Client: Which surface of the target does this minibinder cover?

Consultant: A mostly helical face of an HPt domain-containing protein from an unclassified Fibrobacter, where charged and polar residues surround a hydrophobic patch. All structures and outcomes here are computed, with no experimental confirmation.

Client: The target is: MTLQELYAKINGNYAEAQNRLMKESFIEKFALMYLKDDSFVSLQNAISAGSIPDCFRAAHTLKGVAANLAFTELQQAASELTEQLRPQTAPADAAMVEVLKVAHEKVVAALNEYNASK

The starting binder is: SKKEEKKKREKKFNKKSEKLIKALRKLSDILENEDPSKEELDKYEKEIIELKYQVFKLDPDPGGEKSDRLLKEAQEAADKAQKLLIKRQDEAAQ

Predicted structure:
Amino acid sequence: MTLQELYAKINGNYAEAQNRLMKESFIEKFALMYLKDDSFVSLQNAISAGSIPDCFRAAHTLKGVAANLAFTELQQAASELTEQLRPQTAPADAAMVEVLKVAHEKVVAALNEYNASK
Amino acid sequence: SKKEEKKKREKKFNKKSEKLIKALRKLSDILENEDPSKEELDKYEKEIIELKYQVFKLDPDPGGEKSDRLLKEAQEAADKAQKLLIKRQDEAAQ
Repeated sequence: MTLQELYAKINGNYAEAQNRLMKESFIEKFALMYLKDDSFVSLQNAISAGSIPDCFRAAHTLKGVAANLAFTELQQAASELTEQLRPQTAPADAAMVEVLKVAHEKVVAALNEYNASK
Repeated sequence: SKKEEKKKREKKFNKKSEKLIKALRKLSDILENEDPSKEELDKYEKEIIELKYQVFKLDPDPGGEKSDRLLKEAQEAADKAQKLLIKRQDEAAQ
């Protein structure tokens, strides 16, 4: 599987990844760092702890990671949750968390498939 | 407090962004003025990737239209380093 095929599977923007992340070998390294990124796990922990400030921080961080990796579908899901949490007056919306979880799992699965194919 | 946390995160973002800019400029300087080994290049590239990923996590307006001055400066430094890396790769392939 190529990097371009990886980005297509996750509904990402490969052209933007090329613009943001320098050369192709860097795109690969940046994308694979997502497998070690703790932002989604931090969100899950914050939800379990009932900590709205920690939920916002994790969602906002995940949006930043996704935006800069050009994981556009993941970025959109994280952005919607970030905006829902920004006033810090309500817990994370369960439907938005589910959308984000599905997008996150899609990225992880595709990255694992990419790793297995190289 | 929310304000104090935001200020600390912004200070961290500025610090990491300045380190990233410095590392990118150092790489360009080495590519222009020295003959670095593959191992030396790998070390500089690894540092740049790690710093840039930390900047991603601290980005105050991810995906937004507003361009931060330090992010613009980092992008300019990255563009220069990328051109030098591509040129070196092309010359090694000939």

What happens with the binder replacements K57->R and D79->K?

Consultant: This mutant scores far above the start and becomes the running best. On helix 2, arginine keeps lysine's salt bridges to target D37 and D38, adding a hydrogen bond to S39 and packing against V65. Position 79 makes no steady contact, so arginine is the likelier cause.

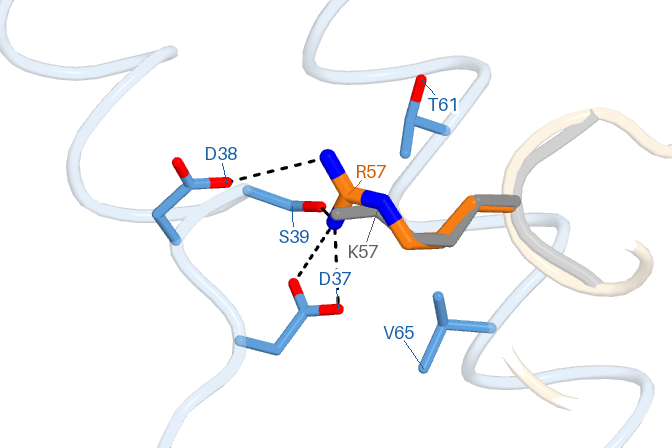
K57->R beside target D37, D38 and S39, with the old side chain gray, the new orange and target residues blue. Here and below, any dashes link polar atoms that lie close in one sampled model; a bond that most other predictions lack is treated as absent in the text.

Client: And I49->L with R57->K?

Consultant: A large predicted loss. Leucine touches the same target residues as isoleucine, but lysine gives up target S39 and V65. Arginine's broad, hydrogen-bonding head apparently offers more than charge.

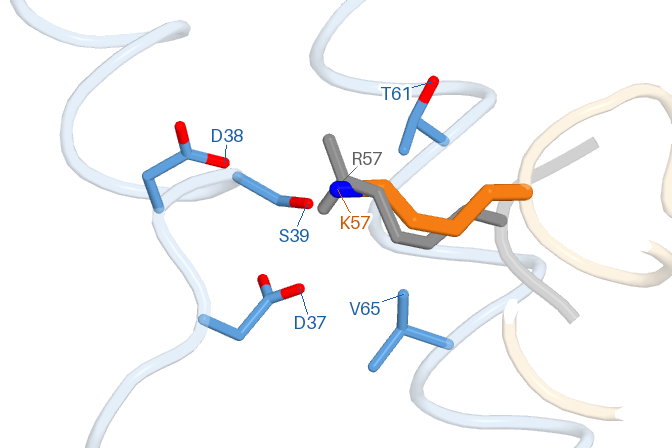
R57->K beside target D37, D38, S39 and V65.

Client: What about K52->V, F56->W and Q82->I?

Consultant: A predicted gain, and all three carry forward. Tryptophan keeps phenylalanine's packing against target L21, F30, N68 and L69, and hydrogen-bonds to N68. Valine still meets target F30, while isoleucine on helix 3 trades M22 for F26 and F30. The binder also shifts, so credit cannot be assigned.

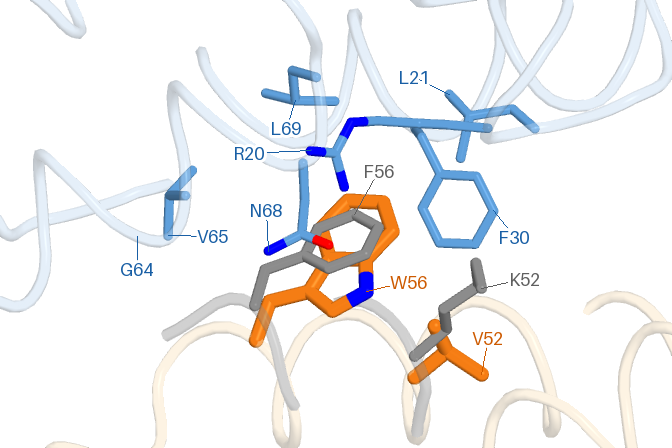
F56->W and K52->V beside target L21, F30, N68 and L69.

Client: W56->K, R57->H and Q89->L?

Consultant: That scores far below the running best. Lysine retains only target N68, leaving the hydrophobic patch, and histidine loses both salt bridges. Leucine's new packing against target K23 and F26 evidently cannot compensate.

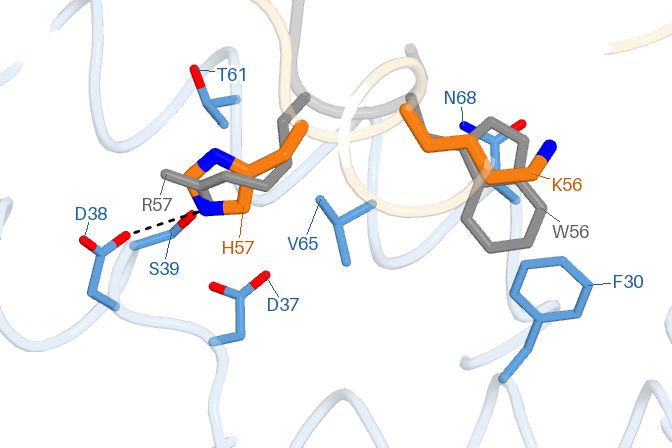
R57->H and W56->K beside target F30, D37, D38 and N68.

Client: How do I82->W and I86->M fare?

Consultant: They score below the running best. Tryptophan lies against target M22 and K23 instead of F26 and F30, perhaps because of its bulk, and position 86 loses steady contact.

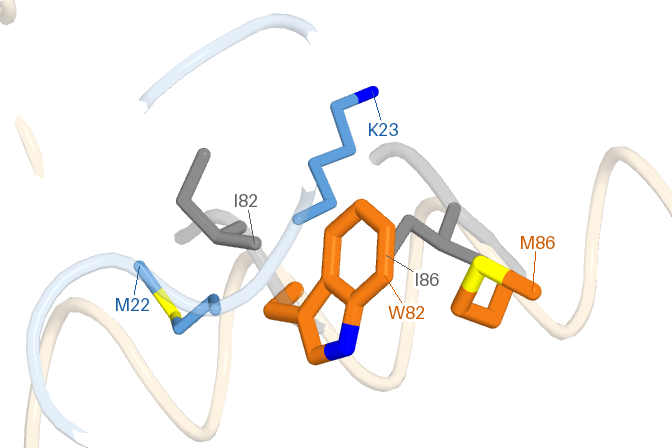
I82->W and I86->M beside target M22 and K23, with the old binder overlaid on the new pose.

Client: R57->Y with I82->V?

Consultant: A predicted loss. Tyrosine hydrogen-bonds to target D37 but, being neutral, cannot form salt bridges. The shorter valine loses target F30 and touches M22. Either replacement could contribute.

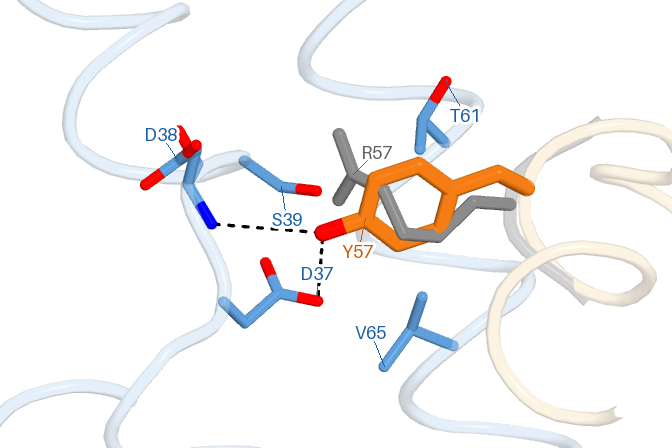
R57->Y beside target D37, T61 and V65.

Client: What do R57->V and D59->N do?

Consultant: The mutant scores about level, so the running best stays. Valine keeps only target T61, while asparagine exchanges a hydrogen bond to target H60 for bonds to T61 and the backbone of the target's own R57. These may offset the lost salt bridges.

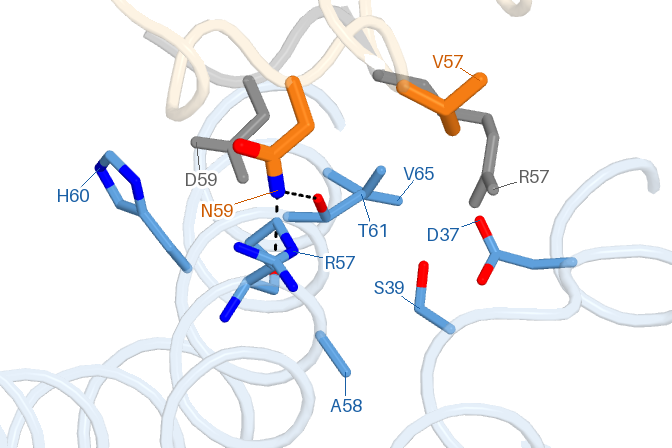
R57->V and D59->N beside target D37, R57, H60 and T61.

Client: Y53->G, W56->I and Q89->F?

Consultant: The predicted loss is large. Glycine removes the ring that lies against target M33 and V65, along with its hydrogen bond to D37. Isoleucine misses target L21 and L69, phenylalanine only grazes K23, and binder R57 loses its salt bridges.

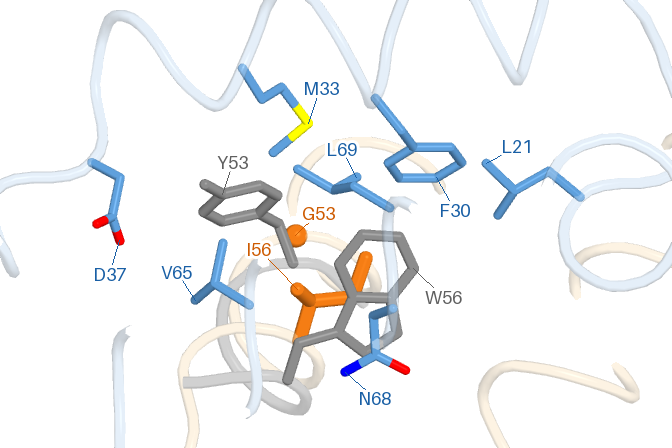
W56->I and Y53->G beside target F30, M33, D37 and V65.

Client: How about V52->A, W56->F and Q89->E?

Consultant: This scores below the running best. Alanine and phenylalanine keep their positions' packing partners, but position 56 loses its hydrogen bond to target N68, and position 89 its bond to K23. Those losses may explain it.

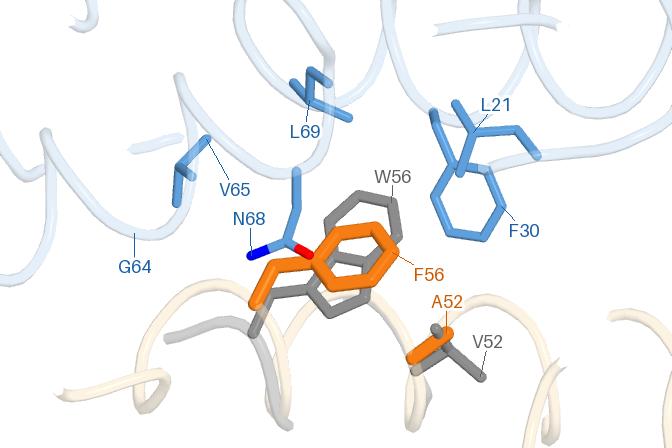
W56->F and V52->A beside target L21, F30 and N68.

Client: I49->L, V52->R and R57->K?

Consultant: Together they bring a predicted loss. Leucine adds target F26 and arginine still meets F30, but lysine again loses the hydrogen bond to target S39, consistent with arginine suiting position 57 better.

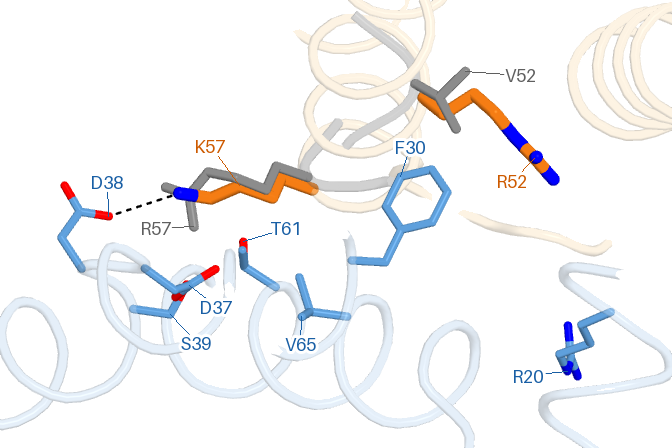
R57->K and V52->R beside target F30, D37, D38 and S39.

Client: What of I49->M, W56->M and I82->M?

Consultant: Essentially no predicted change, and none is kept. The flexible methionines preserve most hydrophobic contacts. Position 56 loses target L21 but still covers F30 and L69 and bonds to N68 through its backbone, so a ring there seems replaceable.

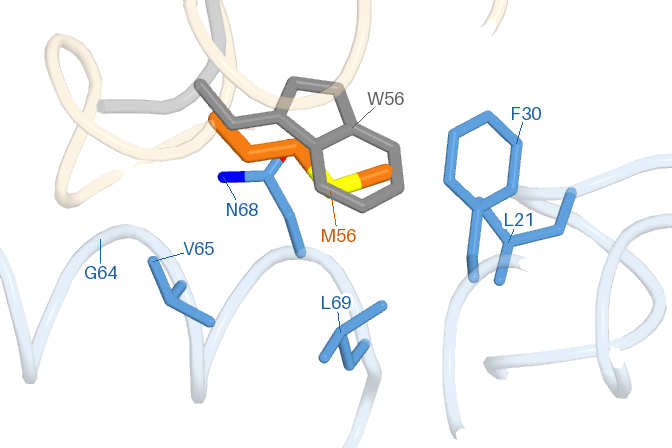
W56->M beside target L21, F30, N68 and L69.

Client: V52->R, D59->Q and Q89->E?

Consultant: This mutant scores above the running best and takes its place. Glutamine hydrogen-bonds to target N68 instead of H60, glutamate turns a hydrogen bond with target K23 into a salt bridge, and arginine keeps F30. The replacements at 52 and 89 also occur in losing mutants, which hints at glutamine without isolating it.

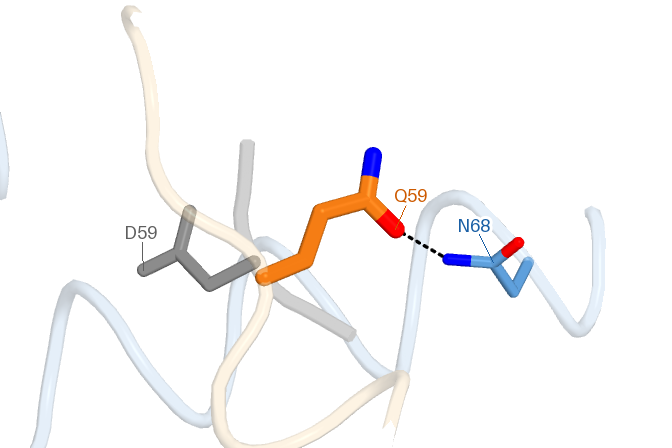
D59->Q beside target N68, with the old binder overlaid on the new pose.

Client: And I49->L, W56->F and I82->Q?

Consultant: A predicted loss. Leucine keeps the same partners, and glutamine adds hydrogen bonds to the target backbone at L21 and K23. Phenylalanine again lacks tryptophan's bond to target N68, a plausible cause.

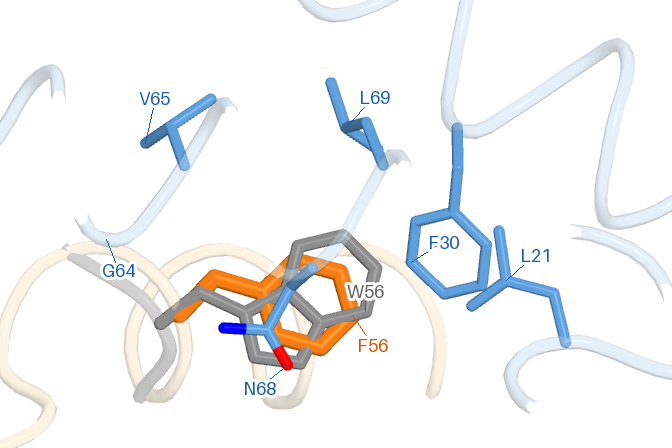
W56->F beside target L21, F30, N68 and L69.

Client: I49->L, E50->V and Y53->E?

Consultant: It scores far below the running best. The binder cannot be placed reliably, so there are no new contacts to interpret. I suspect glutamate, which replaces tyrosine's ring with a negative charge near target F30, M33 and acidic D37.

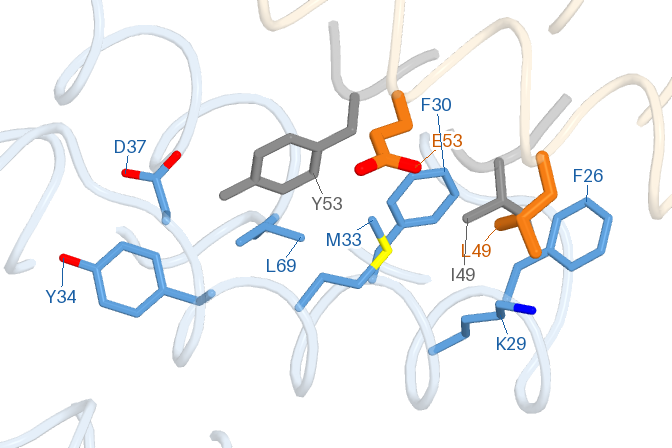
Y53->E and I49->L beside target F26, F30, M33 and D37.

Client: What comes of Y53->M, W56->Q and I86->S?

Consultant: A large predicted loss. Methionine keeps only target F30, glutamine leaves L21, F30 and L69, and serine loses K23. The binder shifts, probably because both central rings are gone.

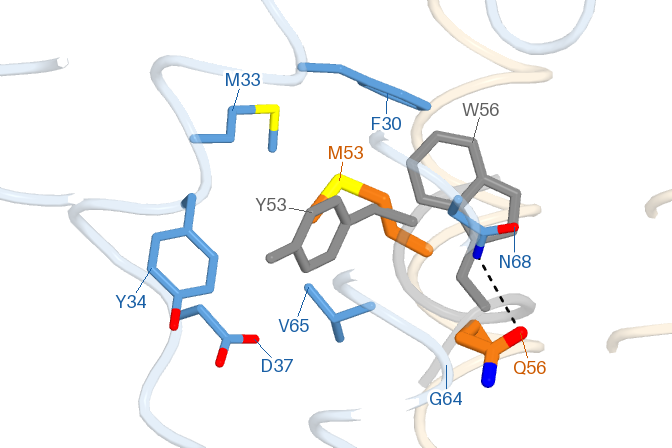
Y53->M and W56->Q beside target F30, M33, G64 and N68.

Client: R57->D, K83->A and E89->D?

Consultant: These score far below the running best. Aspartate at 57 loses the salt bridges and sits near target D37, probably repelling it. Alanine scarcely reaches target M22, while position 89 keeps its bridge to K23.

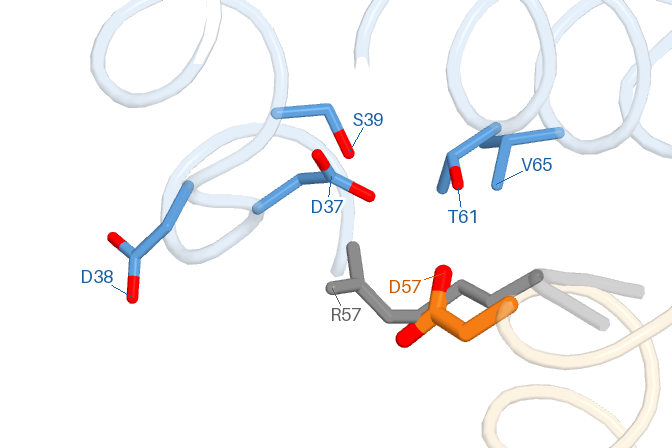
R57->D beside target D37, D38 and T61.

Client: How do E5->K, D61->Y and K83->R compare?

Consultant: About even, leaving the running best unchanged. Tyrosine trades salt bridges with target K63 and R86 for packing against H60, K63 and G64. Lysine puts like charge near target R57 in place of a salt bridge, and arginine keeps target M22. The effects may cancel or each be small.

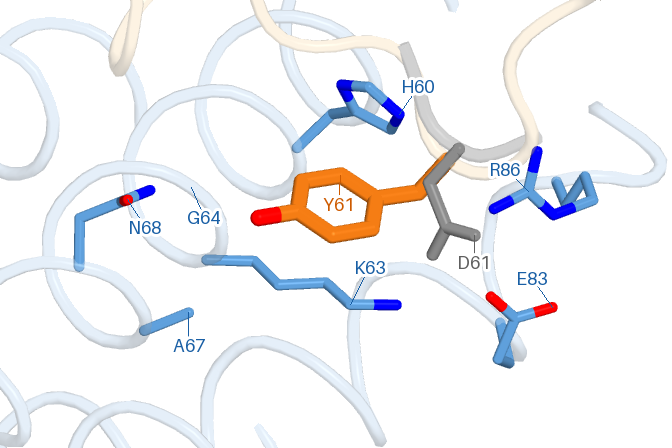
D61->Y beside target H60, K63, G64 and R86.

Client: Which design is best overall?

Consultant: The one carrying K52->R, F56->W, K57->R, D59->Q, D79->K, Q82->I and Q89->E. It scores far above the start, with a confidently predicted interface.

Its sequence is: SKKEEKKKREKKFNKKSEKLIKALRKLSDILENEDPSKEELDKYEKEIIELRYQVWRLQPDPGGEKSDRLLKEAQEAAKKAIKLLIKREDEAAQ

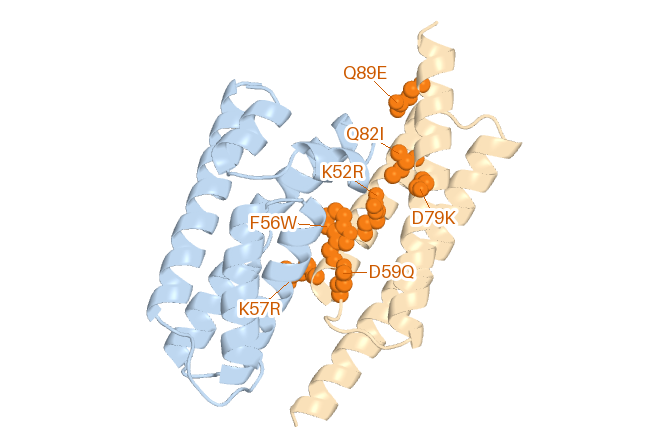
The whole final complex, with the target pale blue, the binder pale orange and side chains differing from the start as orange spheres.

Client: So what does this target want from a binder?

Consultant: The predictions favor an interface centered on binder helix 2. Position 49 supplies a hydrophobic side chain against target F26 and F30. Tyrosine at 53 and tryptophan at 56 each combine hydrophobic packing with a hydrogen bond, to target D37 and N68 respectively, although methionine at 56 holds level in one combination. Arginine is favored at 57, facing target D37, D38 and S39, though valine there holds level when paired with asparagine at 59.

Around that core, the best design has glutamine at 59 for target N68, isoleucine at 82 for M22 and F26, and glutamate at 89 for K23. Since the replacements come in groups, these individual preferences are inferences. The predictions favor avoiding the loss of tyrosine at 53, lysine or glutamine at 56, and lysine, histidine, tyrosine or aspartate at 57.